Antibody edits against a glycoside hydrolase family 13 domain protein

The target, a glycoside hydrolase family 13 domain protein from Opitutus terrae: MHHRSMKKKKKPTNLARGLFTYLDPLATTVFVAGSFNDWKPDAAAMIQVIPGRWELEVSLPPGRHEYLFVVDGKWVVDPTAKETCPNPYGGLNAVAQA

The starting Fv (heavy chain H: and light chain L:, each numbered sequentially; target residues have no prefix): VH: QVQLQESGPGLVKPSETLSLTCTVSGGSIIGSKVFWGWIRQPPGKGLEWIGSIKYDGSAYYNPSLKSRVTISVDTSKNQFSLKMNSMTAADTAVYYCAREEIIYLPDDPTIPTAIIDYWGQGTLVTVSS VL: QSALTQPPSVSGAPGQRVAISCTGSSALIGGGNSVHWYQQLPRTAPKLLIYGNKYRASGVPDRFSGSQSGTSASLVITGLQPEDEADYFCQSNLIPLGIVVFGTGTKVTVL

All structures and binding effects here come from computation, not experiment.

1. In the H:Asp108His + L:Pro96Val mutant, predicted binding is far weaker than in the incumbent, the starting design. H:Asp108 in CDR-H3 forms a salt bridge with Lys74. L:Pro96 in CDR-L3 packs against Trp39, Leu68 and Trp75, its backbone hydrogen-bonding to the target's Asn93. The mutant cannot be placed reliably; losing either the charge or the rigid ring could be responsible.

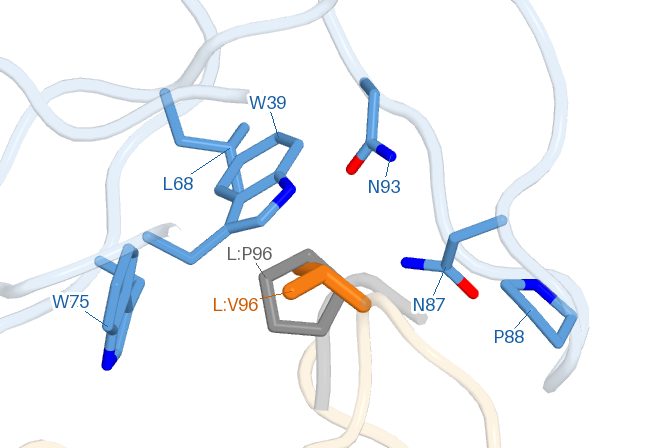
L:Pro96Val near Trp39, Leu68 and Trp75, with the old side chain gray, the new one orange and target residues blue. Throughout, dashed lines are the polar contacts of just the one model drawn; the text goes by what most predictions agree on, which may be fewer bonds.

2. L:Gly32Asp + L:Gly98Asn appears to have much lower computed affinity than the incumbent. L:Gly32 in CDR-L1 makes a main-chain hydrogen bond with Gly73, and L:Gly98 grazes Pro88 and Tyr89. No dependable complex emerges, perhaps because side chains crowd these close approaches.

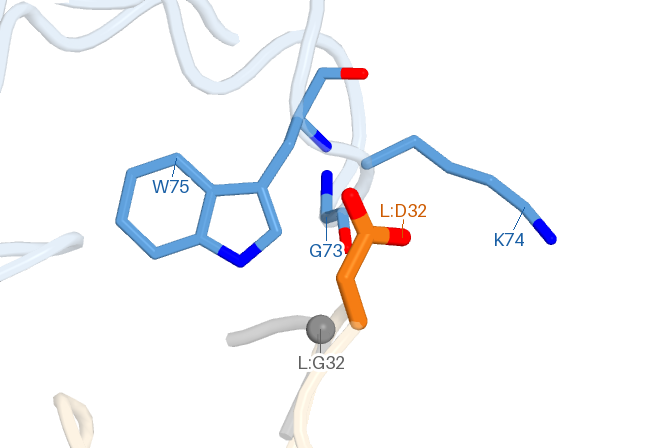
L:Gly32Asp overlaid on the earlier pose, with Gly73, Lys74 and Trp75.

3. Compared with the incumbent, L:Gly32Tyr + L:Leu94Ser shows a predicted loss of affinity. The binding mode becomes uncertain. Since L:Leu94 in CDR-L3 has no stable contact here, suspicion falls again on replacing the glycine that bonds to Gly73.

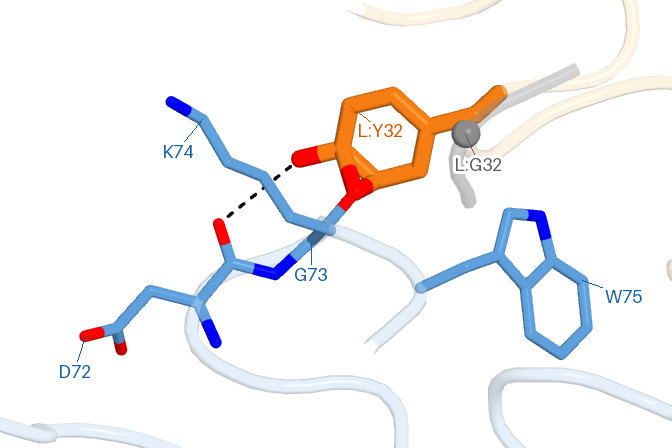
L:Gly32Tyr beside Gly73, Lys74 and Trp75.

4. L:Asn93Lys + L:Pro96Phe is predicted to be strongly unfavorable. L:Asn93 both hydrogen-bonds to Tyr89 and packs against it. A long, charged lysine is a poor copy of that short amide, and phenylalanine may overfill the proline's site between the tryptophans, though no reliable structure shows this.

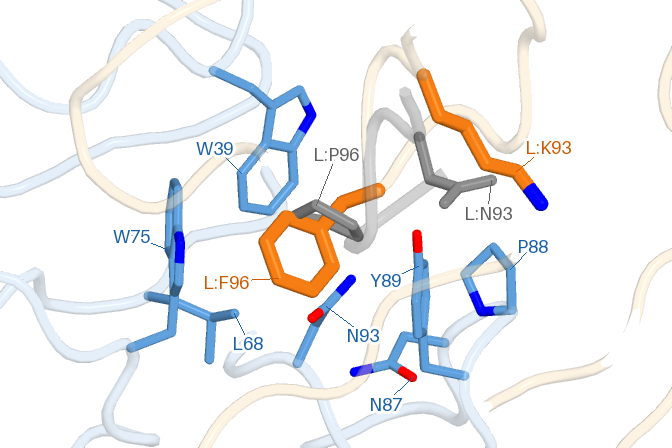
L:Asn93Lys and L:Pro96Phe among Trp39, Leu68, Trp75 and Tyr89.

5. With H:Asp108Gln + L:Leu97Met, modelled binding is weaker than the incumbent's. Neutral glutamine cannot keep the salt bridge to Lys74, and flexible methionine replaces a branched leucine resting on Trp39. Either might account for the poorly defined complex.

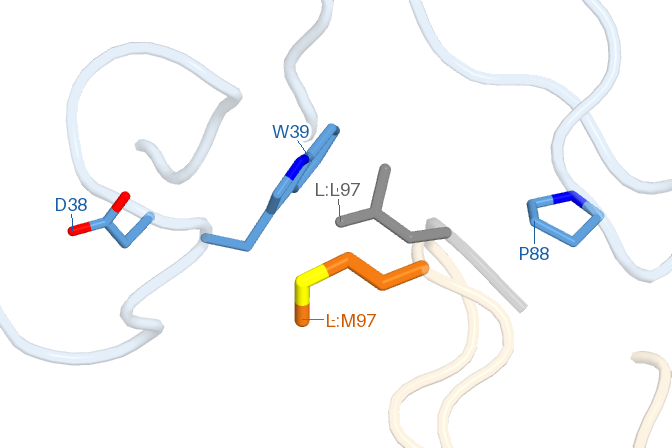
L:Leu97Met near Asp38, Trp39 and Pro88.

6. H:Glu101Asp + H:Tyr104Gln + L:Val100Thr seems to lower computed affinity relative to the incumbent. Neither CDR-H3 residue holds a steady contact, and L:Val100 only brushes Tyr89. The contacts do not explain the result, or why the placement becomes doubtful.

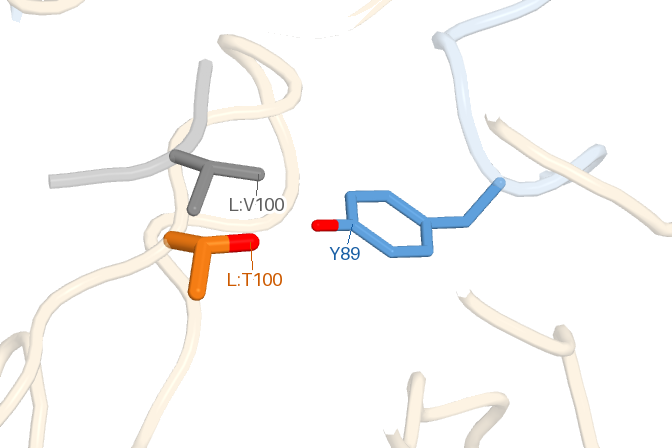
L:Val100Thr beside Tyr89.

7. Against the incumbent, H:Phe35Leu + H:Pro112Val + L:Asn93Arg shows a large predicted loss. All three original residues pack on Tyr89, and H:Phe35 in CDR-H1 also meets Pro88. No convincing arrangement remains, plausibly because the tyrosine's surroundings change on several sides at once.

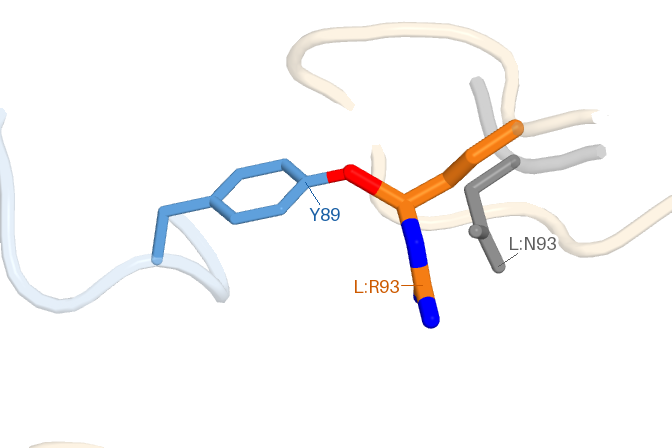
L:Asn93Arg beside Tyr89.

8. L:Ile95Thr + L:Leu97Pro is computed to be very unfavorable. These CDR-L3 residues cover Tyr89 and Trp39 respectively. Threonine offers less nonpolar surface and proline constrains the backbone, which may explain why the mutant finds no settled position.

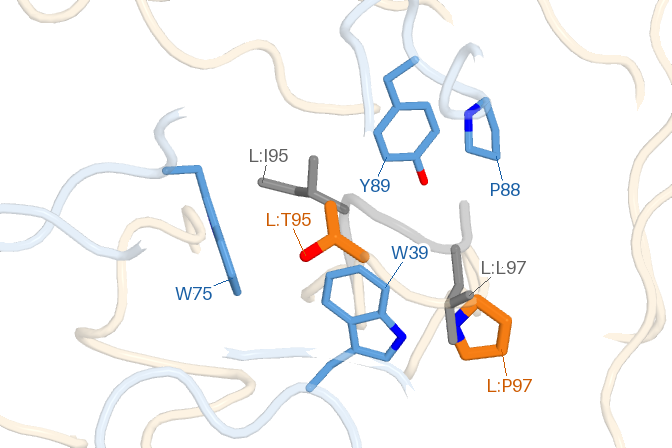
L:Ile95Thr and L:Leu97Pro overlaid on the earlier pose, with Trp39, Trp75 and Tyr89.

9. In H:Pro112Tyr + L:Asn33Thr, predicted binding is stronger than in the incumbent, and both edits are carried forward. H:Tyr112 in CDR-H3 packs on Tyr89 as the proline did, while L:Thr33 gives up a marginal contact with Trp75. The broader aromatic surface is a plausible source of the gain, but the pair is not separated.

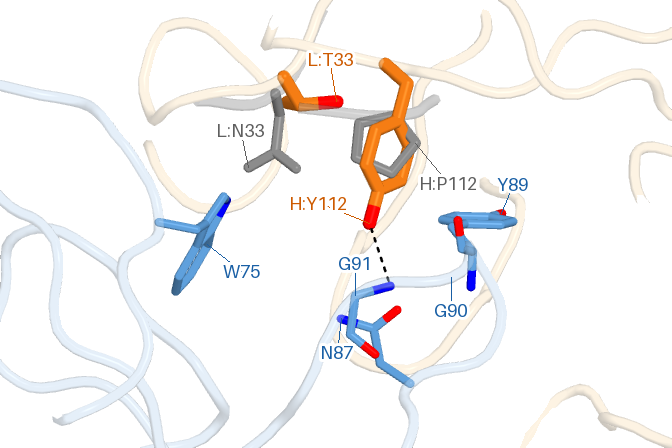
H:Pro112Tyr and L:Asn33Thr with Trp75, Asn87, Tyr89 and Gly91.

10. H:Ala114Val + L:Gly31Asn appears far lower in modelled affinity than the new incumbent. H:Ala114 lies against Tyr89, and the backbone of L:Gly31 in CDR-L1 hydrogen-bonds to Trp75. Both positions grow and the binding mode becomes unclear; there may be little spare room beside the alanine.

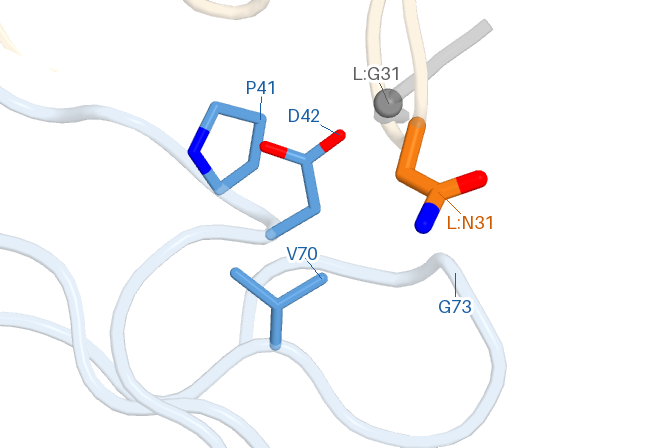
L:Gly31Asn near Pro41, Asp42, Val70 and Gly73.

11. Relative to the incumbent, L:Leu94Ser + L:Gly98Lys + L:Ile99Gln suffers a large predicted drop in affinity. All three positions skim Tyr89, with L:Leu94 now also grazing Trp39 and L:Gly98 grazing Pro88. The complex is unresolved, but polar and charged replacements may disturb CDR-L3 or suit this nonpolar surface poorly.

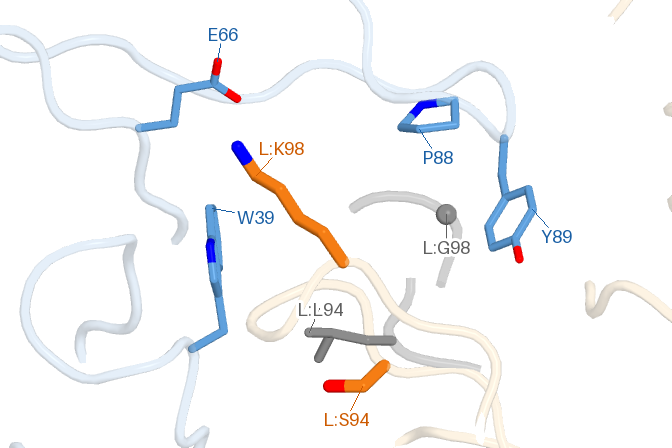
L:Leu94Ser and L:Gly98Lys overlaid on the earlier pose, with Trp39, Pro88 and Tyr89.

12. H:Thr110Tyr + L:Leu94Ser is markedly unfavorable for predicted binding. H:Thr110 in CDR-H3 makes only glancing contact with Lys74, and the leucine is similarly peripheral. Such light contacts leave both the loss and the uncertain placement unexplained.

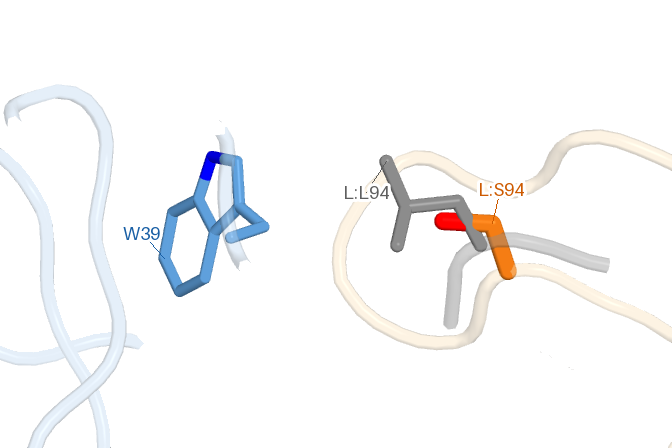
L:Leu94Ser beside Trp39.

13. For H:Ala114Phe + L:Gly31Trp + L:Ile99Leu, computed binding is much weaker than the incumbent's. Large rings replace the alanine against Tyr89 and the glycine bonded to Trp75. Without a trustworthy structure, crowding is only an inference, though a likelier one than harm from the conservative edit at L:Ile99.

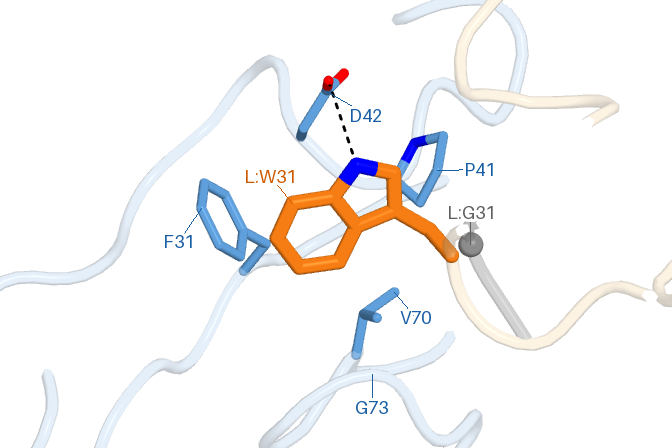
L:Gly31Trp near Phe31, Pro41, Val70 and Gly73.

14. H:Thr110Tyr + L:Leu94Asp + L:Val100Thr seems to fall far below the incumbent in predicted affinity. The original contacts are all slight, and the mutant has no well-defined orientation. A charge close to Trp39 and Tyr89 could be costly, but both accompanying edits also occur in earlier losses.

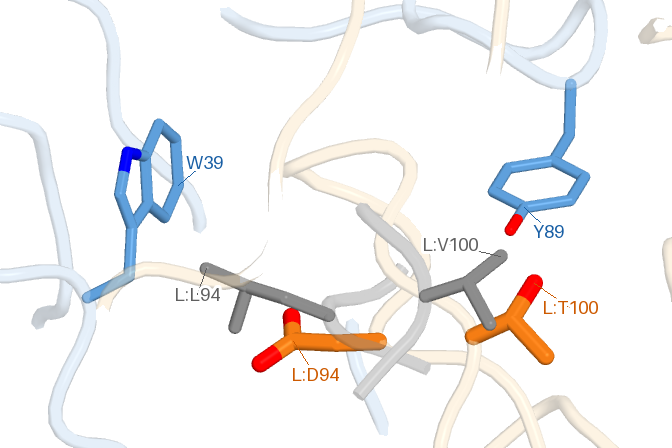
L:Leu94Asp and L:Val100Thr with Trp39 and Tyr89.

15. Compared with the incumbent, H:Lys33Arg + L:Leu94Ser loses modelled affinity. Here the complex stays defined. Neither lysine nor arginine at H:33 in CDR-H1 engages the target steadily, while L:Ser94 still brushes Tyr89 but no longer reaches Trp39. The leucine may contribute a little packing or support its loop.

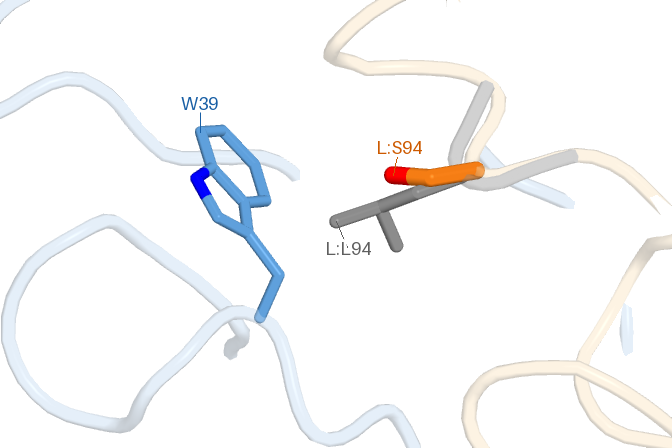
L:Leu94Ser next to Trp39.

16. H:Phe35Met + H:Tyr60Val + L:Gly31Val is predicted to be strongly favorable, and it becomes the incumbent. H:Met35 keeps the packing on Pro88 and Tyr89, and H:Val60 in CDR-H2 keeps that on Pro88. Unedited H:Lys54 gains a hydrogen bond to the Pro88 backbone, perhaps because slimmer neighbors let it approach. L:Val31 trades the backbone bond to Trp75 for packing on Pro41 and Gly73, a surface that seems suited to a compact nonpolar group. No single edit can be credited.

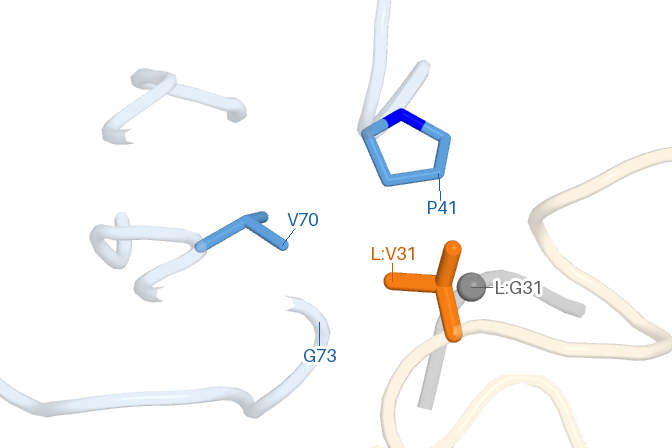
L:Gly31Val with Pro41, Val70 and Gly73.

17. In H:Glu100Phe + H:Tyr112Trp + L:Pro96Val, expected binding is far weaker than in this incumbent. H:Glu100 merely grazes Tyr89, but H:Tyr112 now hydrogen-bonds to Asn87 and packs on Tyr89 and Gly91. Tryptophan is bulkier and lacks the hydroxyl, and the proline against Trp39, Leu68 and Trp75 goes too. The unreliable model cannot apportion the loss.

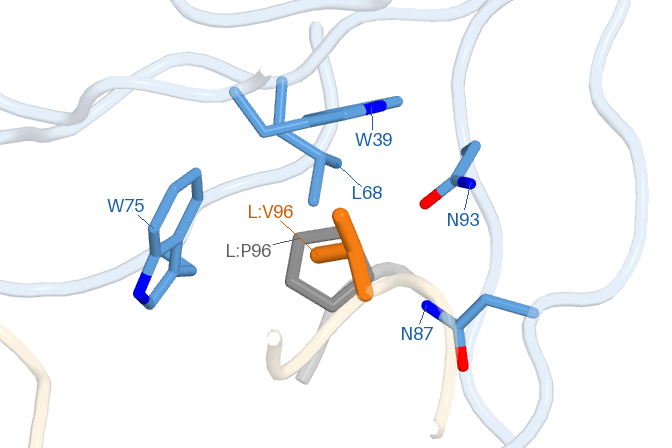
L:Pro96Val among Trp39, Leu68, Trp75 and the target's Asn93.

18. H:Met35Phe + H:Thr110Tyr + L:Val31Asn appears to have much lower computed affinity than the incumbent. The restored phenylalanine still packs on Pro88 and Tyr89, but H:Lys54 loses its bond to Pro88 and H:Tyr112 leaves Gly91. L:Asn31 keeps Gly73 while losing Pro41, and H:Tyr110 makes no steady contact. This fits the idea that methionine leaves useful room and valine covers Pro41, without proving either.

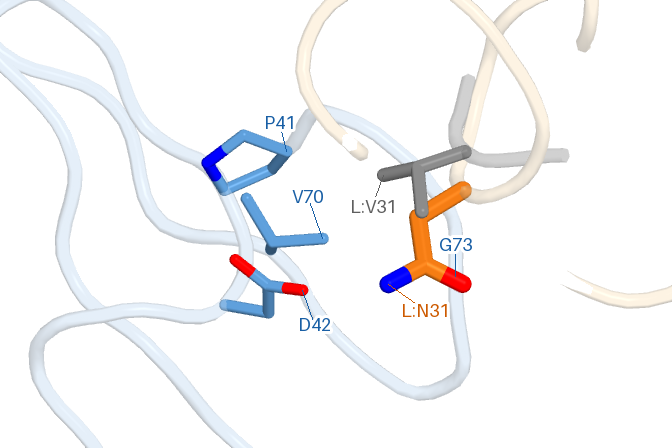
L:Val31Asn near Pro41, Asp42, Val70 and Gly73.

The best design overall is mutant 16, predicted to bind far better than the start, with a confidently modelled interface. It carries H:Phe35Met + H:Tyr60Val + H:Pro112Tyr + L:Gly31Val + L:Asn33Thr.

Its sequence: VH: QVQLQESGPGLVKPSETLSLTCTVSGGSIIGSKVMWGWIRQPPGKGLEWIGSIKYDGSAVYNPSLKSRVTISVDTSKNQFSLKMNSMTAADTAVYYCAREEIIYLPDDPTIYTAIIDYWGQGTLVTVSS VL: QSALTQPPSVSGAPGQRVAISCTGSSALIGVGTSVHWYQQLPRTAPKLLIYGNKYRASGVPDRFSGSQSGTSASLVITGLQPEDEADYFCQSNLIPLGIVVFGTGTKVTVL

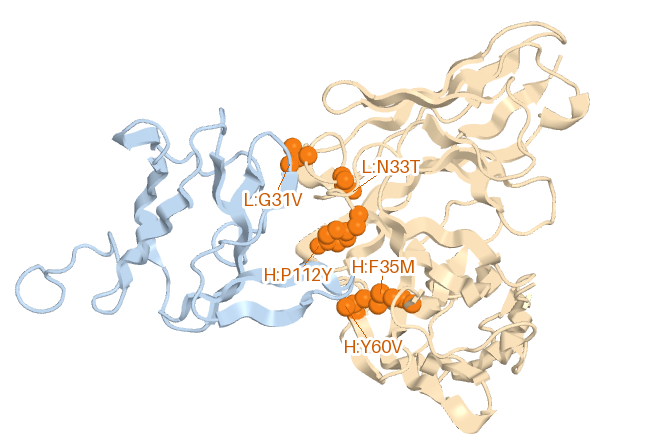
The whole final complex, with the target pale blue, the binder pale orange and side chains that differ from the start as orange spheres.

The predictions favor a binder that closely surrounds the target's Pro88–Tyr89 loop. That means moderate nonpolar side chains at H:Met35, H:Val60, H:Ile102 and L:Ile95, small residues at H:Ala114 and L:Gly98, and a tyrosine at H:112 that also reaches Asn87 and Gly91. Hydrogen bonds come from H:Lys54 to the Pro88 backbone, and from L:Asn93 and the L:Gly98 backbone to Tyr89.

Elsewhere, they favor the compact ring of L:Pro96 against Trp39, Leu68 and Trp75, with L:Leu97 on Trp39. L:Ala27 and L:Val31 supply small nonpolar groups for Pro41, L:Gly32 bonds to the Gly73 backbone, L:Ser26 bonds to Asp42, and acidic H:Asp108 pairs with Lys74.

The models argue against adding bulk at L:32, L:98, H:110 or H:114, putting polar residues in place of the nonpolar ones in CDR-L3, replacing L:Pro96 or L:Asn93, and removing the charge at H:108. Every mutant combines edits, so these are preferences inferred from combinations.